A binder for this site had to cover a greasy patch of methionine, valine and aromatic side chains while also suiting a polar loop on one side and positive charges on the other. The target was a transcriptional regulator HTH-type FeoC domain-containing protein from Spartinivicinus. All structures and binding outcomes here were computed, not measured.

Target sequence: MRDYIKEQQSVSLERLAKHFNTPAHVIESMLKHWERKSVITKHNPKLCNKSCSGCDVQTSTIYCYSM

Starting minibinder: SQLAVANAISAIASTEAKKVVPKAKKAVKGPGGKKAAKRIFRPAARRVLKKVKKKLPSEKHAVENAKDMFIYHTEQLGGPELADIADDVVN

Predicted complex (target, then binder):
Amino acid sequence: MRDYIKEQQSVSLERLAKHFNTPAHVIESMLKHWERKSVITKHNPKLCNKSCSGCDVQTSTIYCYSM
Amino acid sequence: SQLAVANAISAIASTEAKKVVPKAKKAVKGPGGKKAAKRIFRPAARRVLKKVKKKLPSEKHAVENAKDMFIYHTEQLGGPELADIADDVVN
């Protein structure tokens, strides 16, 4: 998984689950090792505020390569 | 199914990690330190990959997933220091 994230630079949790044929919650658990080592960074979804107008919100978990 | 594939890889990695983590944990505290632990982890990692290739020959990324599962189960059984050593062995 680390090498795939490195190649892609930025990848959604959903794409990781499809690529590795593994449920998303299992992927999240396995990636904690590289999060702890600061090899990757997890970006959780952001919620729109209550009064949305032109809101650019990340709707899925994204992993970025930190090197 | 996706869950069945993941469970099969996880089970293989868990079984092999359980066999060696106690020995590797003891070895890292003794003479040779990390090198001694690596000598214990290498055969276990090779067995995991061999078994995954045999059981799941058509799964495109099964080998890469198996390496990650081995690191994961090593961390759960023996903590983050051992997981770092296992990472070095498989990567």
């Amino acid at each position: 998984m680390r090498d795939y994230i490195k190649e892609q630079q930025s990848v959604s949790l959903e794409r990781l689950a499809k690529h590795f044929n593994t449920p998303a919650h299992v992927i999240e658990s396995m990636l904690k090792h590289w999060e702890r080592k600061s090899v990757i960074t997890k970006h959780n979804p952001k919620l729109c505020n209550k009064s949305c107008s032109g809101c650019d919100v990340q709707t899925s978990t994204i992993y970025c390569y930190s090197m | 199914s996706q869950l069945a594939v993941a469970n099969a890889i996880s089970a293989i990695a868990s079984t092999e990690a359980k066999k060696v983590v106690p020995k590797a944990k003891k070895a890292v505290k003794g003479p040779g330190g990390k090198k001694a632990a690596k000598r214990i982890f290498r055969p276990a990692a090779r067995r995991v990959l061999k078994k995954v290739k045999k059981k799941l020959p058509s799964e495109k990324h099964a080998v890469e997933n198996a390496k990650d599962m081995f690191i994961y189960h090593t961390e759960q059984l023996g903590g983050p220091e051992l997981a770092d050593i296992a990472d070095d062995v498989v990567n």

The 91-residue binder laid helix 3 across the target's F20, M30, H33 and W34. Helix 1 met the target loop from N21 to P23, and helix 4 faced the target's R36 and K37. Each variant was made from the baseline, the best design so far, and only improvements were carried forward.

## Positions 5, 65, 71 and 83

Once V to Y at position 5, N to W at 65, I to Y at 71 and A to S at 83 were combined, binding was expected to fall far below the baseline. In helix 3, N65 had hydrogen-bonded to target T22, and I71 had rested against target H33 and W34. The variant could not be placed reliably. Large rings may have crowded the interface, but no single swap could be blamed.

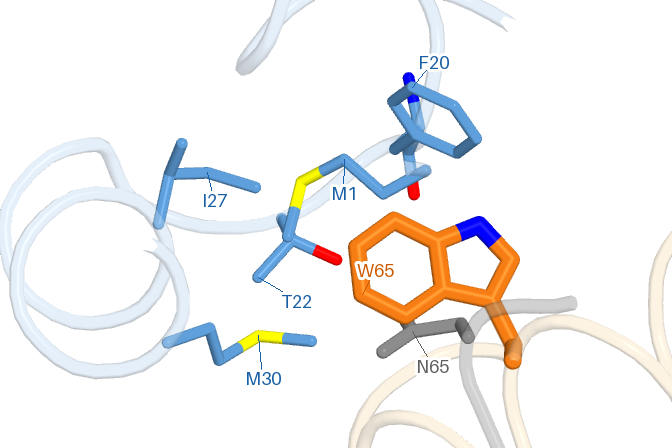
N to W at position 65 near target F20, T22 and M30, with the old side chain gray, the new one orange and target residues blue. Only one of the repeated predictions is pictured each time, with dashes for its possible hydrogen bonds; the text follows the consensus of the predictions, so the two can differ.

## Position 61

Edited by H to N at position 61, the binder was predicted to bind about as strongly as before. Both side chains hydrogen-bonded to target H19 and lay against it and F20, so asparagine seemed able to do this loop residue's job. Its additional bond to the H19 backbone brought no clear gain, and H61 stayed.

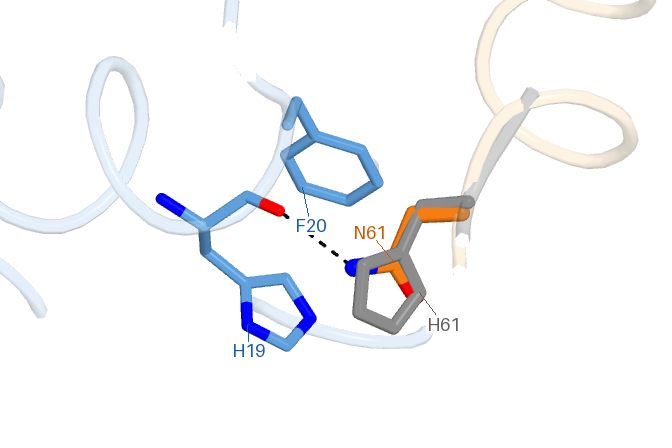
H to N at position 61 beside target H19 and F20.

## Position 59

The model suggested that E to R at position 59 left affinity lower than before. The loop glutamate had hydrogen-bonded to target N21, whereas arginine found no lasting partner. The binder's nearby H61 also lost its bond to target H19.

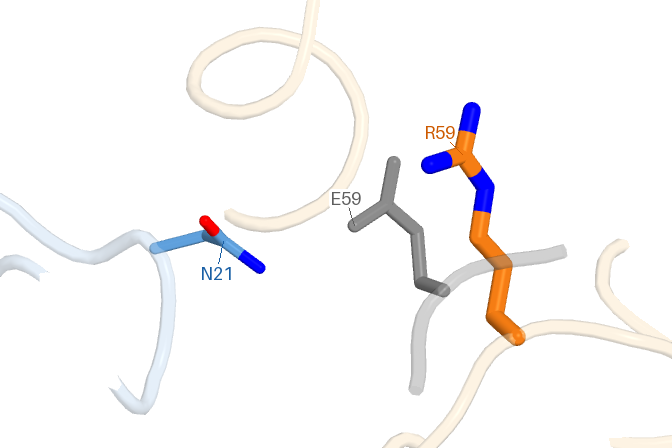
E to R at position 59 beside target N21.

## Positions 6, 65, 72 and 87

With A to Y at position 6, N to V at 65, Y to T at 72 and D to L at 87, binding was expected to decrease. Y6 and V65 found nonpolar contacts, but T72 only grazed target S29 and M30, which tyrosine had covered. L87 kept touching the target but gave up a hydrogen bond to its H33 and a salt bridge to its K37. Together, the losses apparently outweighed the new packing.

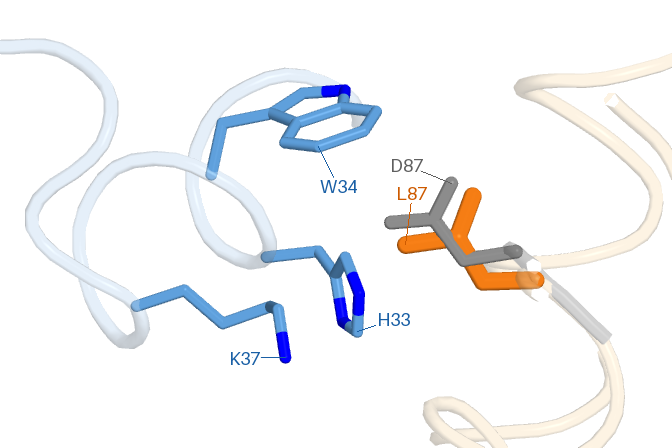
D to L at position 87 beside target H33, W34 and K37.

## Positions 3, 6, 64 and 75

After L to I at position 3, A to S at 6, E to D at 64 and E to Q at 75, the binder was predicted to bind less strongly. S6 bonded to the backbone of target F20, but I3 lost target P23, and the shorter D64 no longer reached target M1 or F20. Neutral Q75 traded a salt bridge with target R36 for a hydrogen bond to the backbone of target S29. Any of these losses could have contributed.

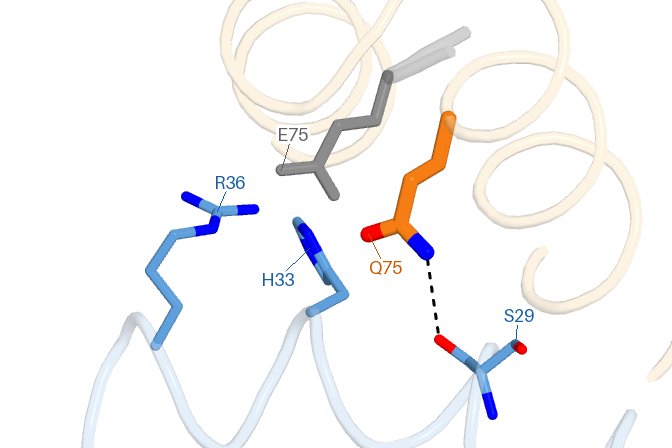
E to Q at position 75 near target S29, H33 and R36.

## Position 2

Modelling suggested that Q to W at position 2 lowered affinity. Tryptophan still lay along target N21, T22 and P23, but it lacked glutamine's hydrogen bond to the backbone of target A17. The binder's E59 also lost its bond to target N21, and the larger ring reached no new partner in return.

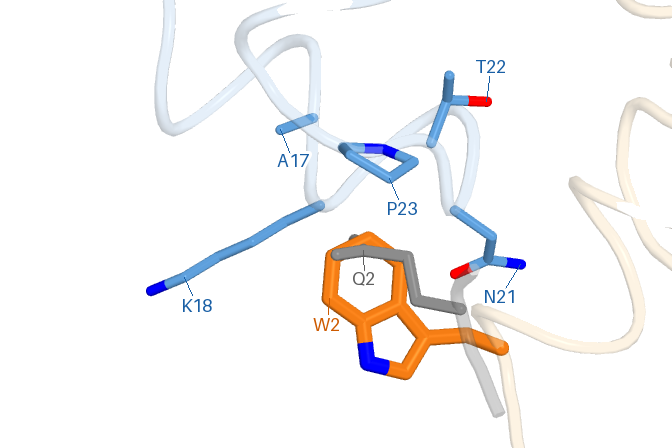
Q to W at position 2 near target A17, N21, T22 and P23.

## Position 6

Once A to S at position 6 was made alone, binding was expected to increase, and this variant became the baseline. Both residues sat against target T22, so the contacts did not explain the gain, although a small hydroxyl may suit the edge of a polar loop. The same swap had earlier been hidden inside a losing combination.

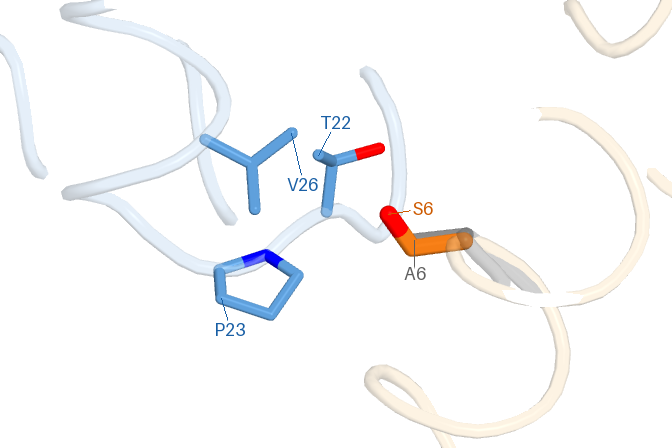
A to S at position 6 near target T22, P23 and V26.

## Position 59 revisited

Given E to R at position 59, the new baseline was predicted to bind far less strongly. The hydrogen bond to target N21 vanished again, and this time the binder's Q2 also slipped off target P23. On both backgrounds, arginine disturbed more than its own contact.

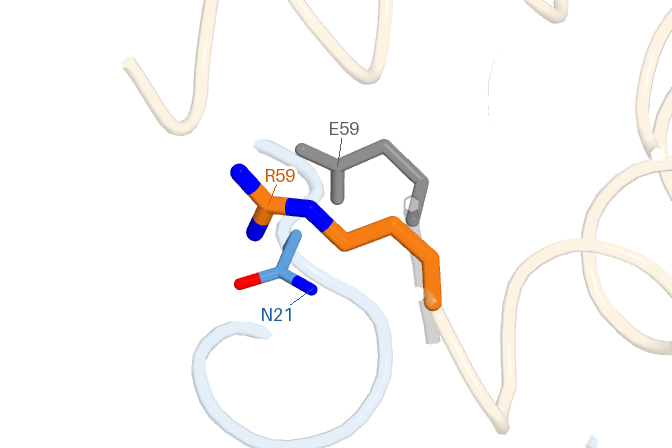
E to R at position 59, with target N21.

## Position 65

The model put affinity lower after N to H at position 65. Histidine kept the hydrogen bond to target T22 and added packing against it, F20 and M30. Elsewhere, however, the binder's Q2, E59 and D68 lost contacts with target P23, N21 and M30, respectively. Fitting the ring may have shifted its neighbours.

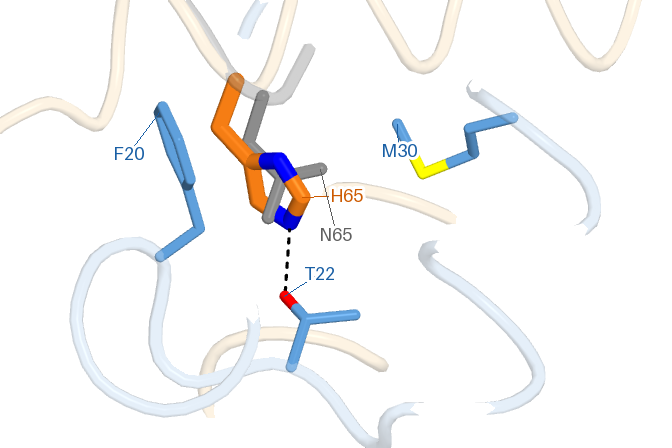
N to H at position 65 among target F20, T22 and M30.

## Position 75

With E to R at position 75, binding was expected to drop below the baseline. This helix 3 glutamate had formed a salt bridge with target R36. Arginine leaned on target H33 but put a positive charge next to R36, probably turning attraction into repulsion.

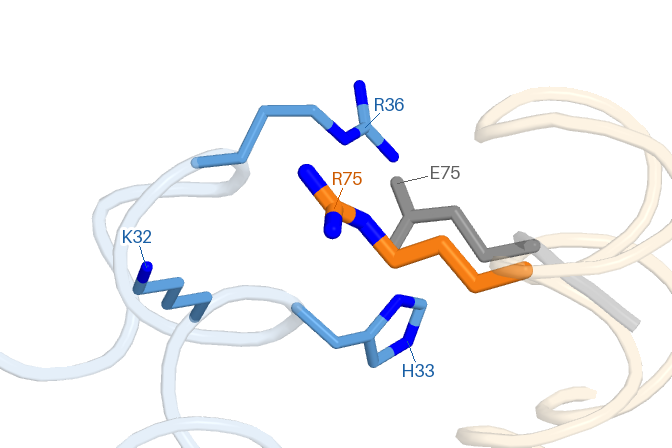
E to R at position 75 near target K32, H33 and R36.

## Positions 69, 71, 72 and 87

Edited by M to T at position 69, I to S at 71, Y to N at 72 and D to W at 87, the binder was predicted to bind far more weakly. No dependable complex emerged. The three helix 3 residues had covered target S29, M30, H33 and W34, and smaller polar replacements probably matched that surface poorly. Removing D87's charge may have added to the cost.

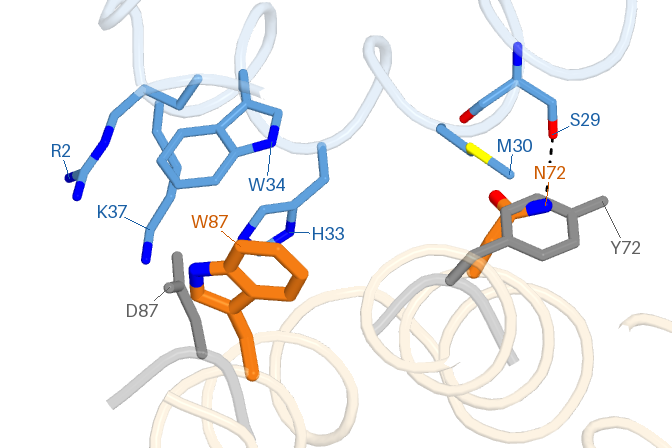
D to W at position 87 and Y to N at 72 near target S29, M30, H33, W34 and K37.

## Position 6 revisited

The calculations suggested that S to D at position 6 left affinity far lower. Serine had sat against target T22, but with aspartate the binder's placement became uncertain. A carboxylate is costly to pull out of water, and this spot may have offered no charge to compensate.

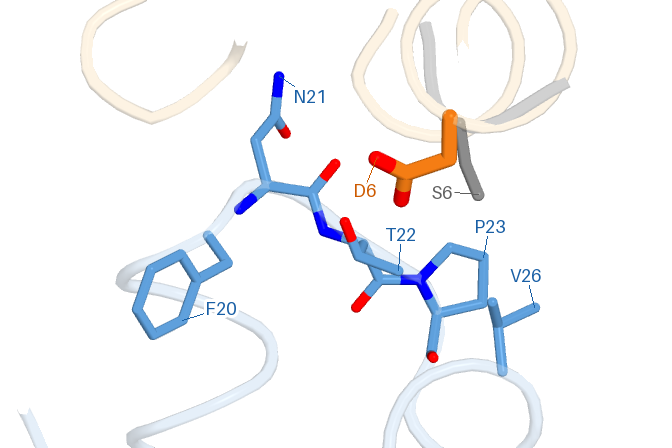
S to D at position 6, laid onto the earlier design's pose, near target T22, P23 and V26.

## Positions 2, 3, 59 and 72

Once Q to N at position 2, L to F at 3, E to Q at 59 and Y to L at 72 were combined, binding was expected to rise, and all four joined the baseline. N2 exchanged the bond to target A17 for a backbone hydrogen bond to target N21. F3 spread across target N21, T22 and P23, where leucine had touched only P23.

L72 kept tyrosine's contacts with target S29 and M30, and the binder's M69 gained target V26. No swap could take sole credit. Q59 lost the bond to target N21, hinting that arginine's earlier cost involved its charge or size as well as that bond.

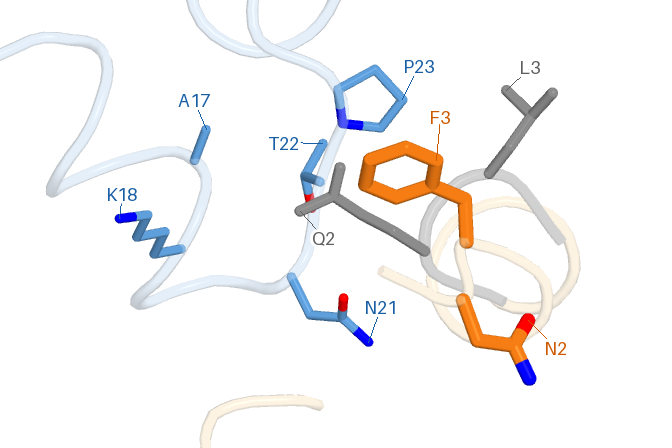
Q to N at position 2 and L to F at 3 near target A17, N21, T22 and P23.

## Position 47

After R to K at position 47, the binder was predicted to bind about as strongly. This helix 2 position made no lasting contact with the target in either form, and the swap preserved its charge. R47 stayed.

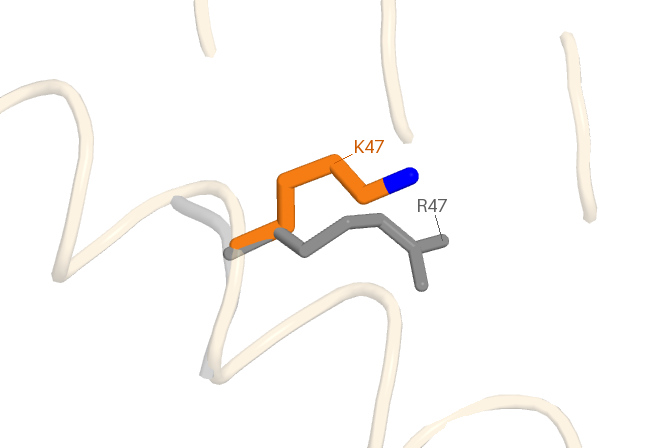
R to K at position 47, with no target residue close enough to draw.

## Position 65 revisited

The model suggested that N to I at position 65 left affinity higher, and the swap was kept. Isoleucine gave up the hydrogen bond to target T22 and settled against target F20, while the binder's D68 stopped packing against target M1. A compact hydrocarbon probably suited the phenyl ring without the disruption seen with histidine. Valine had also reached F20, but its effect was tangled with three other swaps.

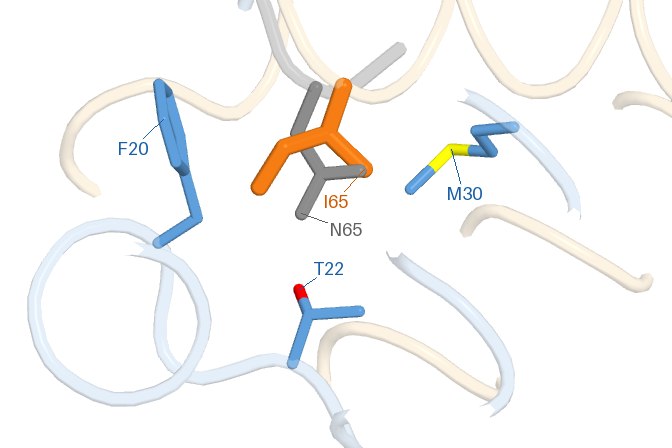
N to I at position 65 among target F20, T22 and M30.

## Position 80

With P to E at position 80, binding was expected to stay level with the baseline. Glutamate kept proline's contact with target R36 and added a salt bridge. The binder's E75 and D84 already paired with that arginine, so another acid may have had little to add. P80 remained.

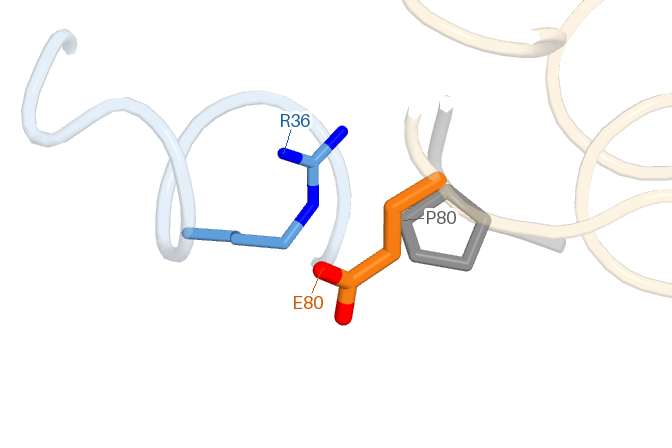
P to E at position 80 beside target R36.

## Positions 6, 64, 68 and 71

Given S to E at position 6, E to R at 64, D to A at 68 and I to E at 71, the binder was predicted to bind far less strongly. It found no convincing placement. E64 and D68 had both hydrogen-bonded to the backbone of target M1, and I71 had covered target H33 and W34. Losing those anchors while putting acids at positions 6 and 71 offered several plausible causes.

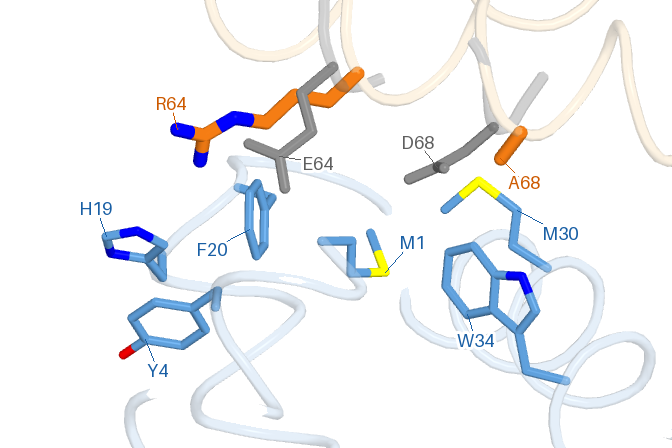
E to R at position 64 and D to A at 68 near target M1, F20, M30 and W34.

## Positions 68, 69, 84 and 87

Modelling suggested that D to M at position 68, M to L at 69, D to H at 84 and D to N at 87 left affinity far lower. The bound arrangement was too uncertain to interpret. The swaps removed acids that had bonded to target M1, R36 and K37, and reshaped the side chain over target V26 and M30. Lost charge pairing was a likely contributor, though it was not isolated.

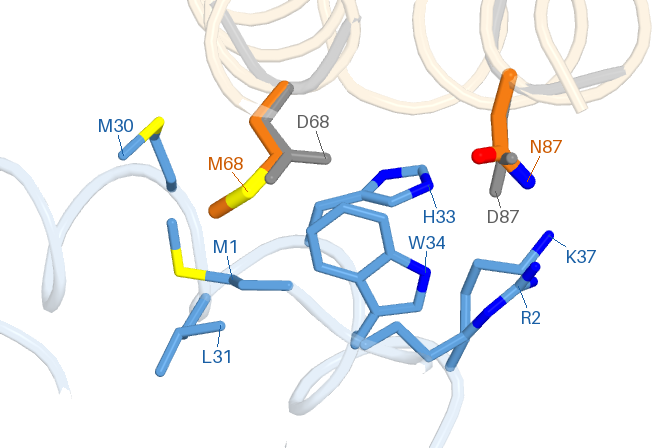
D to M at position 68 and D to N at 87, laid onto the earlier design's pose, near target M1, M30, H33 and K37.

## Position 6 and valine

Once S to V at position 6 was made, binding was expected to hold about level. Serine by now only brushed target T22 and P23, whereas valine nestled against target T22 and V26. The binder's M69 lost its own contact with V26, perhaps cancelling the benefit, and S6 stayed.

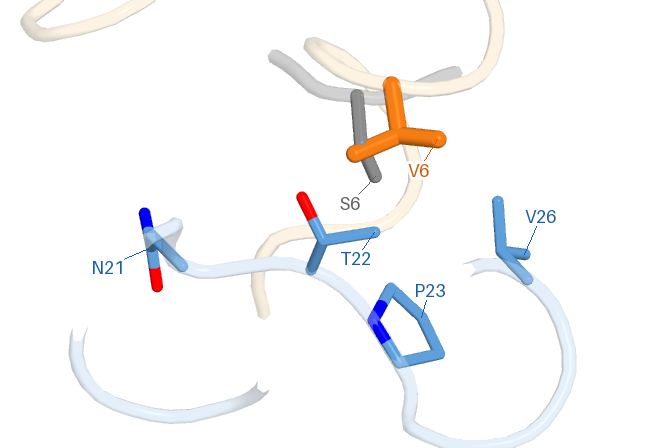
S to V at position 6 near target T22, P23 and V26.

## What the target wanted

The best design carried Q to N at position 2, L to F at 3, A to S at 6, E to Q at 59, N to I at 65 and Y to L at 72. It was predicted to bind far better than the start, with a confidently modelled interface.

Final sequence: SNFAVSNAISAIASTEAKKVVPKAKKAVKGPGGKKAAKRIFRPAARRVLKKVKKKLPSQKHAVEIAKDMFILHTEQLGGPELADIADDVVN

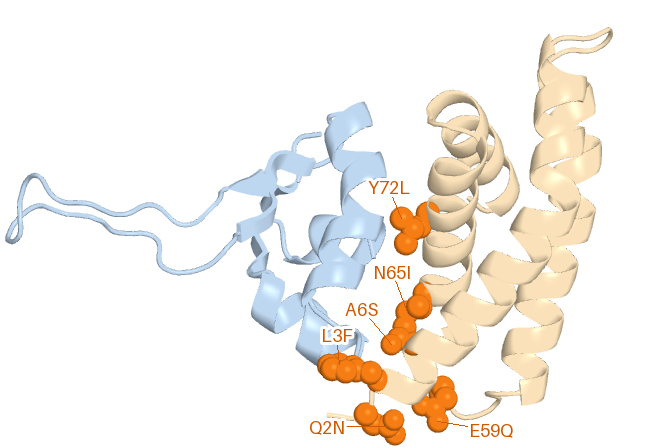
The final complex, with the target pale blue, the binder pale orange and side chains that differ from the start as orange spheres.

The predictions favored a nonpolar face on binder helix 3: I65 against target F20, M69 against target V26 and M30, I71 against target H33 and W34, and L72 against target S29 and M30. Of these, only isoleucine at 65 was shown to help on its own. Polar anchors lay alongside, with binder H61 or an asparagine bonding to target H19, and binder E64 and D68 holding the backbone of target M1.

At the target's positive end, the predictions favored keeping acids at binder positions 75, 84 and 87, opposite target R36 and K37. At the loop end, they favored a small, uncharged serine or valine at binder position 6, and the best design set its F3 against target P23. They argued against aspartate at binder position 6, arginine at 59 or 75, tryptophan at 2 and histidine at 65, and against combinations that made the nonpolar face polar or removed several acidic anchors at once.